A nanobody against a bacterial thioredoxin domain-containing protein

The binder covered a surface made mostly of loops. On the target, Ser55, Trp56 and Cys57 led into a helix bearing Pro58, Pro59 and Arg61. Nearby loops supplied His85, Glu87, Val110 to Lys112, and Val120 to Leu123. Nothing was tested at the bench: all structures and effects on binding were computed.

Target sequence: MRTPTALSLLLLGLSPLTWACKSEPPPAYVRLQGTAPTVADAPPSRALLIVFWASWCPPCRQETPQLVALAQAPPEDLQVVVFSHDETPQAVESFFKGPPPAPLHLRLDVDKRAGDAFGVDQLPVSVLLVDGRQVARFSGPREWDAGAMRRLLERLIREPPPSAPRPLD

Starting nanobody, the initial lead: EVQLVESGGGVVQPGGSLRLSCVASRIISDKDVMAWYRQTPGNQRDWLATIGPRDSTIYADSVKGRFTVSRDNAKNTVYLQMNSLRPEDTALYYCRDNDDDYWGQGTLVTVSS

The two are predicted to dock like this:
Amino acid sequence: MRTPTALSLLLLGLSPLTWACKSEPPPAYVRLQGTAPTVADAPPSRALLIVFWASWCPPCRQETPQLVALAQAPPEDLQVVVFSHDETPQAVESFFKGPPPAPLHLRLDVDKRAGDAFGVDQLPVSVLLVDGRQVARFSGPREWDAGAMRRLLERLIREPPPSAPRPLD
Amino acid sequence: EVQLVESGGGVVQPGGSLRLSCVASRIISDKDVMAWYRQTPGNQRDWLATIGPRDSTIYADSVKGRFTVSRDNAKNTVYLQMNSLRPEDTALYYCRDNDDDYWGQGTLVTVSS
């Protein structure tokens, strides 16, 4: 009689929904920290340039030589991580005529779950993380090895802005 | 080898719309990469749009927001919806399977007053 609905709701609210309420985990490469994703198993570095890419994407292919040049001789404290939206490693290997260059730290994101976690809806998109925070986002191809781009990256890594304000939507 | 047949080209006024079709002689799946290009005389083919695995789409800046690529796998057909057409969109339009080195005849689009 006394709060029978309340007791039933407490059991309902704790037991079946908690152990059945498993959201699909992020891929092994992505951790969620607060409201922002980060990259697990990334090379050790203060800054990560996360690049969403595919071998079949013409603007991605166009920027790749400069991205490789940046990754092979990066600014201090920067590493590159590439998430490929190709379906197979063979597609990536066909583009590079061999394994992808090691400095790209390339991994497949077949289900696009890393892309979804970073809000990627077009290719290429690049995100700069500094000390685990997203400090810049680049939509479209970039001249990664150009002096102006290298200086911009160096400044953002040395003096990262505070966290971006939440979008108002 | 002609495995892809483009159609739907024609003459249209500026600001008009056209829908191009590309019918494939093989089964197309949502894992295939299909693309649209265009060419004006004396120039290289320009990439316009790609539909890739899981219906992901990407567009050249010159057509983003005006053109939409899609496909109907039941009909083995890829589409290019072209809106807000401009005289500079006048070209021969090609569909391509990303793994194919051959080009078909294309379909002509003319945008003029």

Residues are numbered sequentially along each chain, not by an antibody scheme.

Trial 1. I58M changed the binder's Ile58, in CDR2, which lay against the target's Trp56, Cys57, Gln122 and Leu123. Predicted affinity fell sharply. The variant could not be placed reliably on the target. Methionine is also hydrophobic but longer and more flexible, so shape probably mattered here.

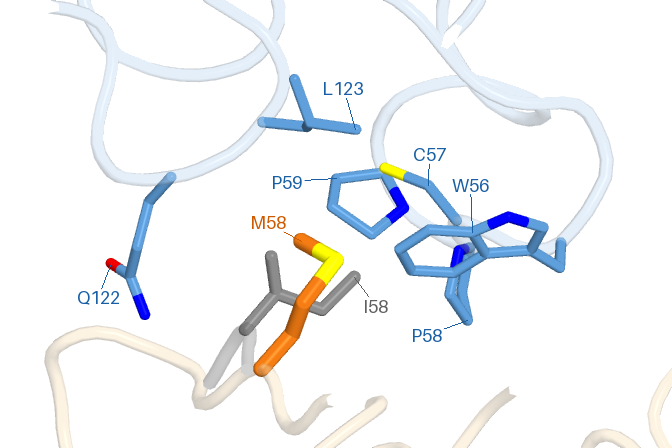
I58M beside the target's Trp56, Cys57, Gln122 and Leu123, with the old side chain gray, the new one orange and target residues blue. Dashes in these pictures mark polar contacts in a single prediction; some don't hold up in repeat predictions, and the text doesn't count them.

Trial 2. R54K+Y59G altered two CDR2 residues. Arg54 formed salt bridges with the target's Glu87 and Asp111 and a hydrogen bond to its Val110 backbone, while Tyr59 grazed its Gln122. Modelled binding was judged far worse than the current lead's, and no dependable complex emerged. Lysine keeps the charge but offers fewer hydrogen bonds, and glycine can loosen a backbone; either could have been responsible.

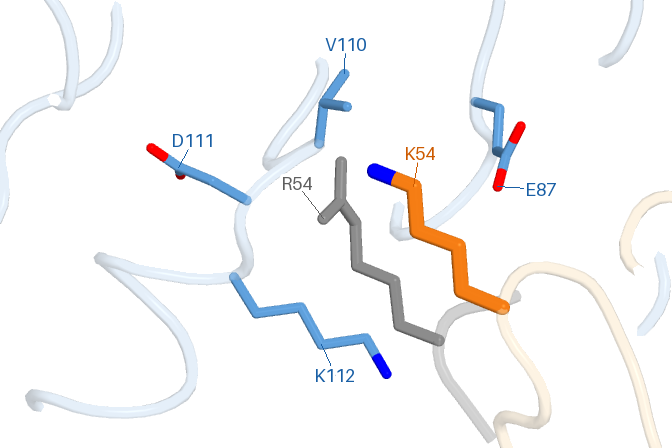
R54K with the target's Glu87, Val110, Asp111 and Lys112.

Trial 3. N98W replaced a CDR3 asparagine that only brushed the target's Trp56. The variant behaved as an improved binder in the prediction and became the current lead. Trp98 rested against the target's Trp56 and Arg61, and the binder's Lys31 gained packing with the target's Glu87. The broad indole ring probably helped by covering surface that asparagine could not reach.

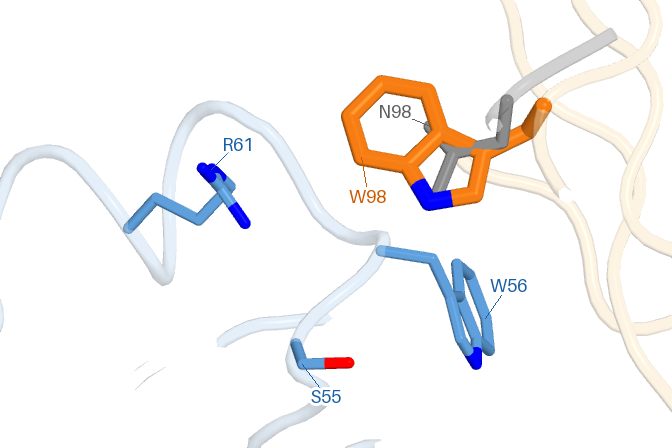
N98W with the target's Ser55, Trp56 and Arg61.

Trial 4. R54H+Y59T returned to CDR2. Arg54 now hydrogen-bonded to the target's Val110 backbone, touched its Asp111 and sat near the like charge of its Lys112; Tyr59 still skimmed its Gln122. The variant was expected to grip far more loosely than the current lead, and its position was uncertain. Histidine may have lacked arginine's reach, though losing the tyrosine could also have mattered.

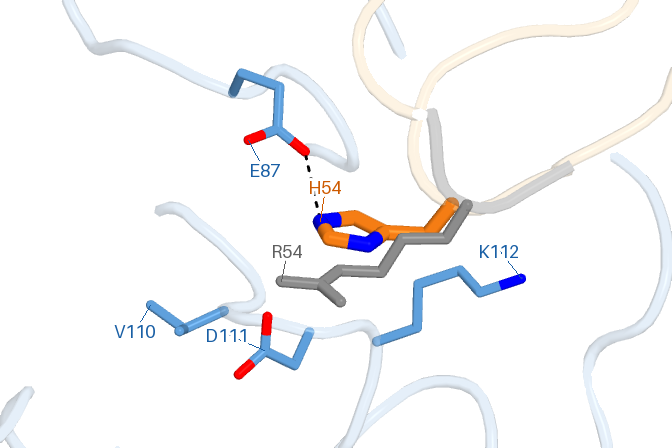
R54H with the target's Glu87, Val110, Asp111 and Lys112.

Trial 5. I58V shortened the binder's isoleucine, which met the target's Trp56, Cys57, Gln122 and Leu123. Predicted affinity was essentially unchanged, and the current lead stayed. Val58 kept three of those neighbours and traded Gln122 for the target's Pro59, while the binder's Tyr59 settled against Gln122. Valine shares isoleucine's branch next to the backbone, which may explain why it fitted where methionine had not.

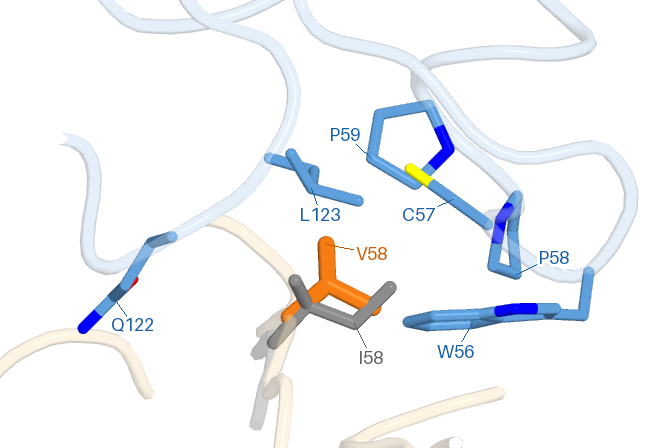
I58V with the target's Trp56, Cys57, Pro59, Gln122 and Leu123.

Trial 6. G52T added a side chain to a CDR2 glycine in faint contact with the target's Trp56. Computed binding was judged much worse, with no trustworthy placement. Threonine may have crowded that tryptophan or disturbed a backbone shape that glycine allowed.

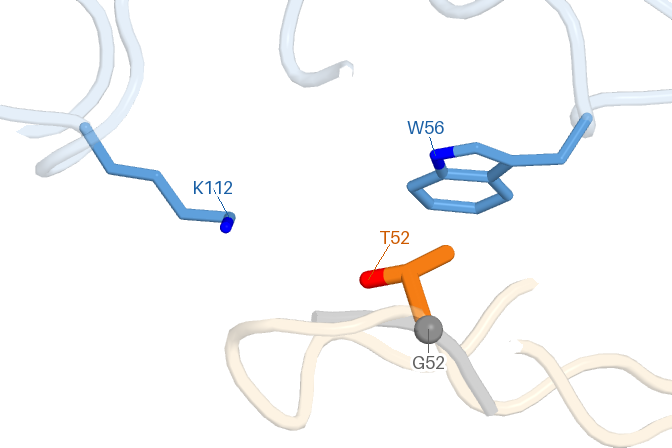
G52T, overlaid on the earlier design's pose, with the target's Trp56 and Lys112.

Trial 7. V33F+I58L changed two binder residues touching the target's Trp56: Val33 in CDR1, and Ile58, which also met its Cys57, Gln122 and Leu123. The variant was modelled as a severely compromised binder and found no convincing orientation. Phenylalanine adds bulk and leucine shifts the branch outward, so either might have spoiled a close fit.

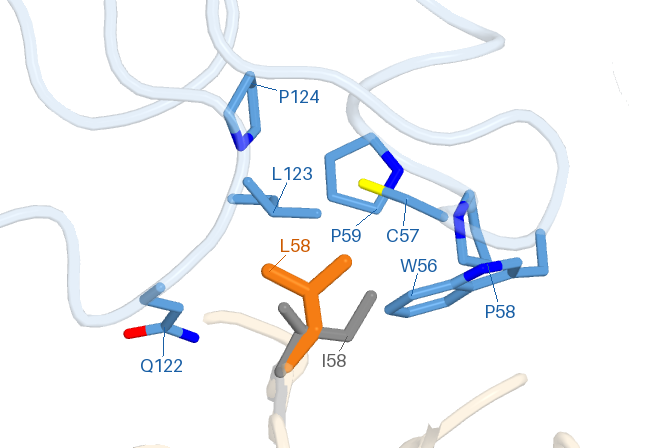
I58L, overlaid on the earlier design's pose, with the target's Trp56, Cys57, Gln122 and Leu123.

Trial 8. P53T+S56L changed two CDR2 residues. Pro53 lay against the target's Trp56 and Glu87, its backbone hydrogen-bonded to the target's Lys112, while the binder's Ser56 scarcely reached that tryptophan and lysine. The variant was predicted to grip far more tightly and became the current lead. Thr53 hydrogen-bonded to the target's His85 backbone and still touched Glu87. Leu56 nestled among the target's Trp56, His85, Asp121 and Leu123, and the binder's Arg54 gained packing with Lys112. The new hydrogen bond and the better-filled hollow were both plausible causes, but neither mutation was tried alone.

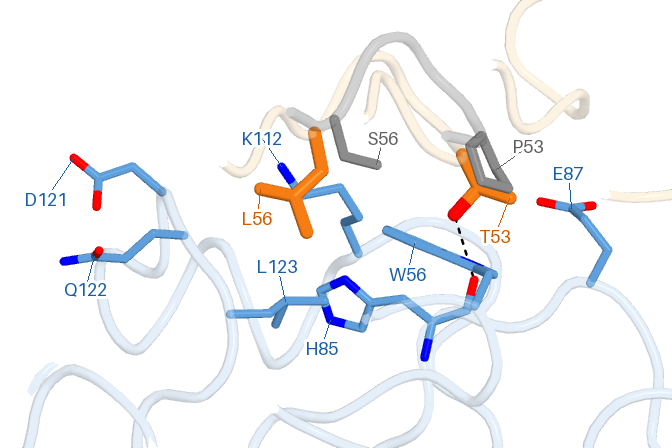
P53T+S56L with the target's Trp56, His85, Glu87, Lys112, Asp121 and Leu123.

Trial 9. R54K+L56Q replaced the binder's Arg54, which engaged the target's Val110 backbone and Lys112, and its Leu56, which met the target's Trp56, His85, Asp121 and Leu123. Predicted affinity dropped steeply. Lys54 made only glancing contacts, and Gln56 hydrogen-bonded to His85 but lost Asp121. The binder's Thr57 gained a backbone hydrogen bond to the target's Gln122, while its Lys31 lost packing with Glu87. The new bonds apparently could not repay the loss of arginine's contacts, leucine's hydrophobicity, or both.

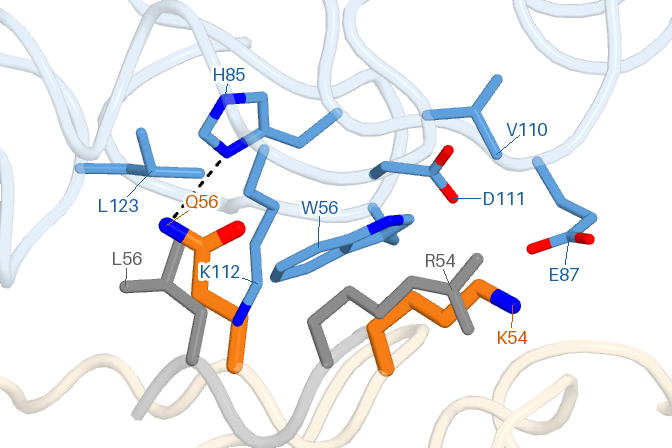
R54K+L56Q with the target's Trp56, His85, Glu87, Val110, Lys112 and Leu123.

Trial 10. T53D+L56Y changed the binder's Thr53, which engaged the target's His85 backbone and Glu87, and its Leu56, in the hollow between the target's Trp56 and Leu123. Modelled binding was judged far poorer, and the complex was ill defined. Aspartate may have been repelled by Glu87, or tyrosine's hydroxyl may have been hard to accommodate.

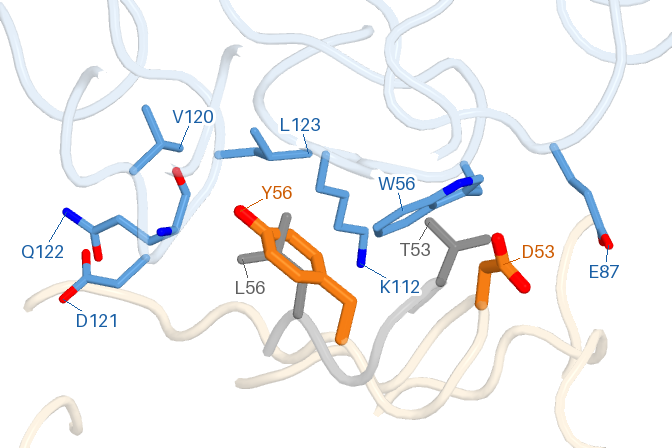
T53D+L56Y with the target's Trp56, Glu87, Lys112, Asp121 and Leu123.

Trial 11. T50L+R54W enlarged two CDR2 residues: Thr50, against the target's Trp56, and Arg54, against its Val110 backbone and Lys112. In the model the variant behaved as a badly weakened binder, with no reliable docking. Leucine may have crowded Trp56, while the new tryptophan gave up arginine's charge and flexibility; the two effects could not be separated.

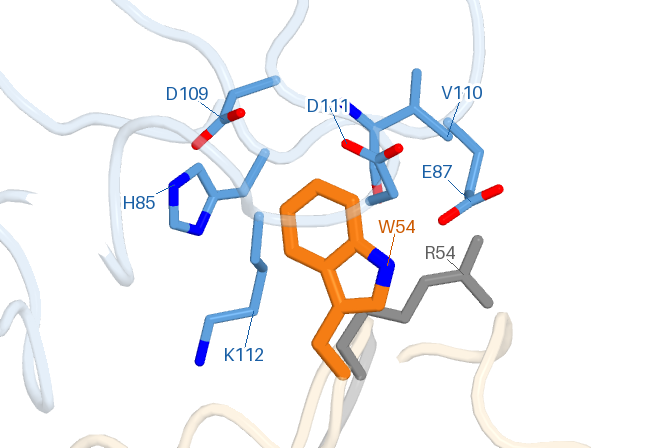
R54W, overlaid on the earlier design's pose, with the target's Glu87, Val110, Asp111 and Lys112.

Trial 12. I28L+L56F changed Ile28 in CDR1, which had no lasting target contact, and the binder's Leu56, which met the target's Trp56, His85, Asp121 and Leu123. The variant was expected to grip more tightly and became the current lead. Leu28 likewise made no persistent contact. Phe56 kept leucine's neighbours and added the target's Lys112, Val120 and Gln122. This suggested that the ring filled the hollow more fully, although an indirect effect of I28L was not excluded.

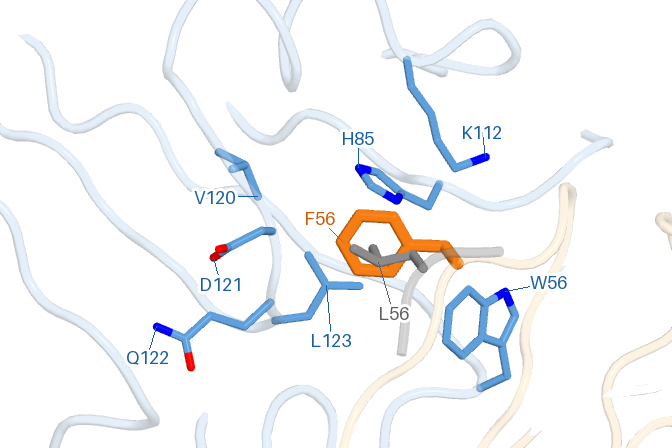
L56F with the target's Trp56, His85, Lys112, Val120, Asp121, Gln122 and Leu123.

Trial 13. T53E replaced the binder's threonine, which hydrogen-bonded to the target's His85 backbone, touched its Glu87 and bonded through its own backbone to the target's Lys112. Computed affinity was greatly reduced, and the binding mode became uncertain. As with aspartate earlier, an acid beside Glu87 was a likely source of repulsion.

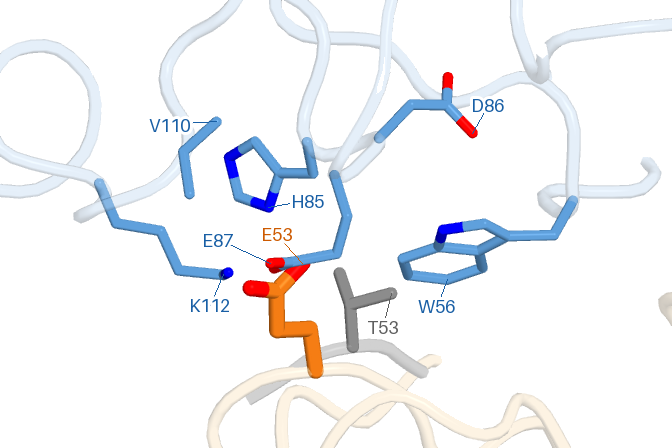
T53E, overlaid on the earlier design's pose, with the target's His85, Asp86, Glu87 and Lys112.

Trial 14. K31Y changed the CDR1 lysine lying against the target's Glu87. Predicted binding was judged far worse, and no credible arrangement was found. Tyrosine removed a positive charge beside that acid, which probably cost a useful attraction.

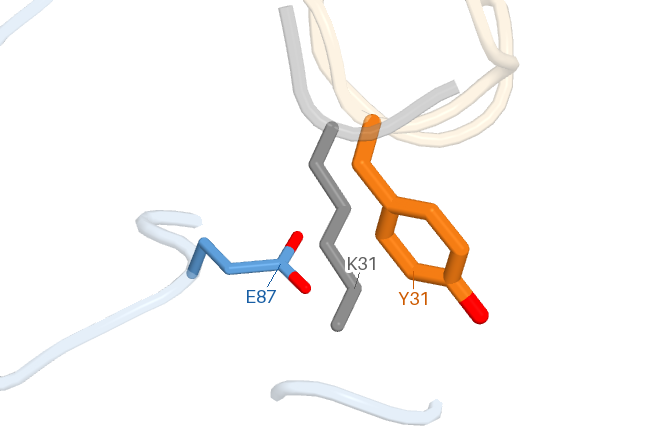
K31Y with the target's Glu87.

Trial 15. V33M+F56H changed the binder's Val33, beside the target's Trp56, and its Phe56, which filled the hollow lined by the target's Trp56, His85, Lys112 and Val120 to Leu123. The variant was modelled as a heavily compromised binder whose placement was doubtful. Methionine may have been too long, or histidine too polar.

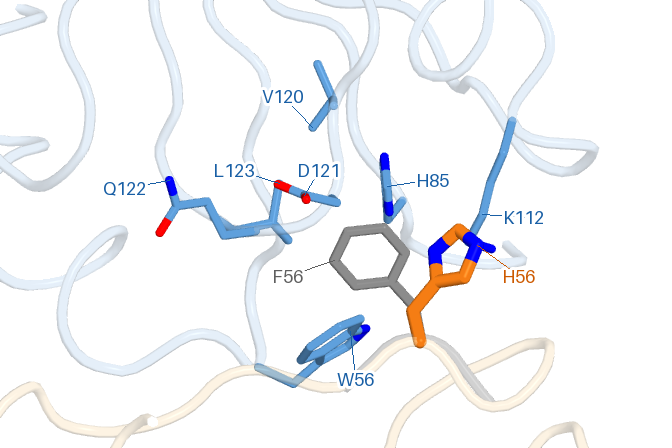
F56H, overlaid on the earlier design's pose, with the target's Trp56, His85, Lys112 and Leu123.

Trial 16. F56A+I58S shrank the binder's Phe56 and Ile58, both of which touched the target's Trp56, Gln122 and Leu123. The variant was expected to hold the target much more loosely, and it adopted no well-supported position. Together the mutations probably removed too much hydrophobic surface.

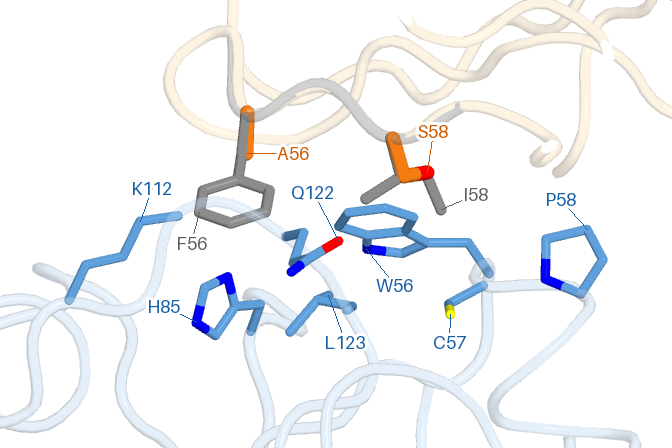
F56A+I58S, overlaid on the earlier design's pose, with the target's Trp56, Cys57, His85, Gln122 and Leu123.

Trial 17. I58W enlarged the binder's isoleucine, still seated against the target's Trp56, Cys57, Gln122 and Leu123. Predicted affinity fell drastically, and the variant could not be positioned with confidence. The indole was probably too large for a space that had suited isoleucine and valine.

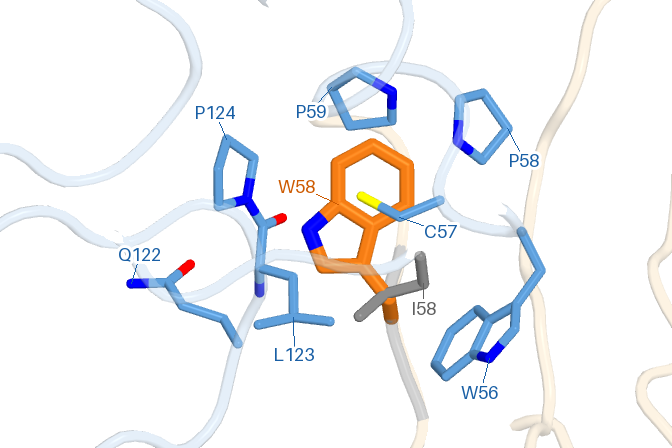
I58W, overlaid on the earlier design's pose, with the target's Trp56, Cys57, Pro58, Gln122 and Leu123.

The best design overall was the lead from trial 12, carrying I28L+P53T+S56F+N98W. It was predicted to bind far better than the starting nanobody, and its interface was modelled with confidence.

Final sequence: EVQLVESGGGVVQPGGSLRLSCVASRILSDKDVMAWYRQTPGNQRDWLATIGTRDFTIYADSVKGRFTVSRDNAKNTVYLQMNSLRPEDTALYYCRDWDDDYWGQGTLVTVSS

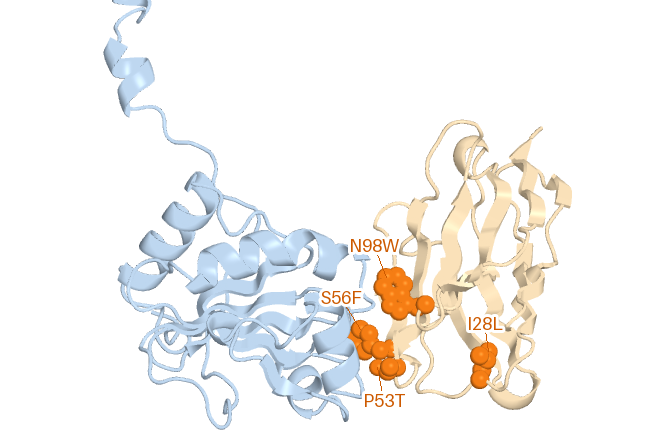
The final complex, with the target pale blue, the binder pale orange and side chains that differ from the start as orange spheres.

The predictions favored a binder that surrounded the target's Trp56 with well-fitted side chains. On the binder, that meant a nonpolar residue at 56, best phenylalanine among those tried, compact branched isoleucine or valine at 58, and tryptophan at 98 reaching the target's Arg61. Small Val33, Thr50 and Gly52 adjoined these, and framework Trp47, never varied, covered the target's Pro58 and Pro59. At the polar edge, the predictions favored the binder's Lys31 beside the target's Glu87, a neutral Thr53 bonded to its His85 backbone, and Arg54, which in the final design formed a salt bridge with Glu87 and lay against Lys112.

Single mutations argued against an acid at binder position 53, threonine at 52, tyrosine at 31, and long or bulky residues at 58. Paired mutations suggested, less firmly, avoiding extra bulk at 33 and 50, polar or tiny residues at 56, and any replacement of Arg54.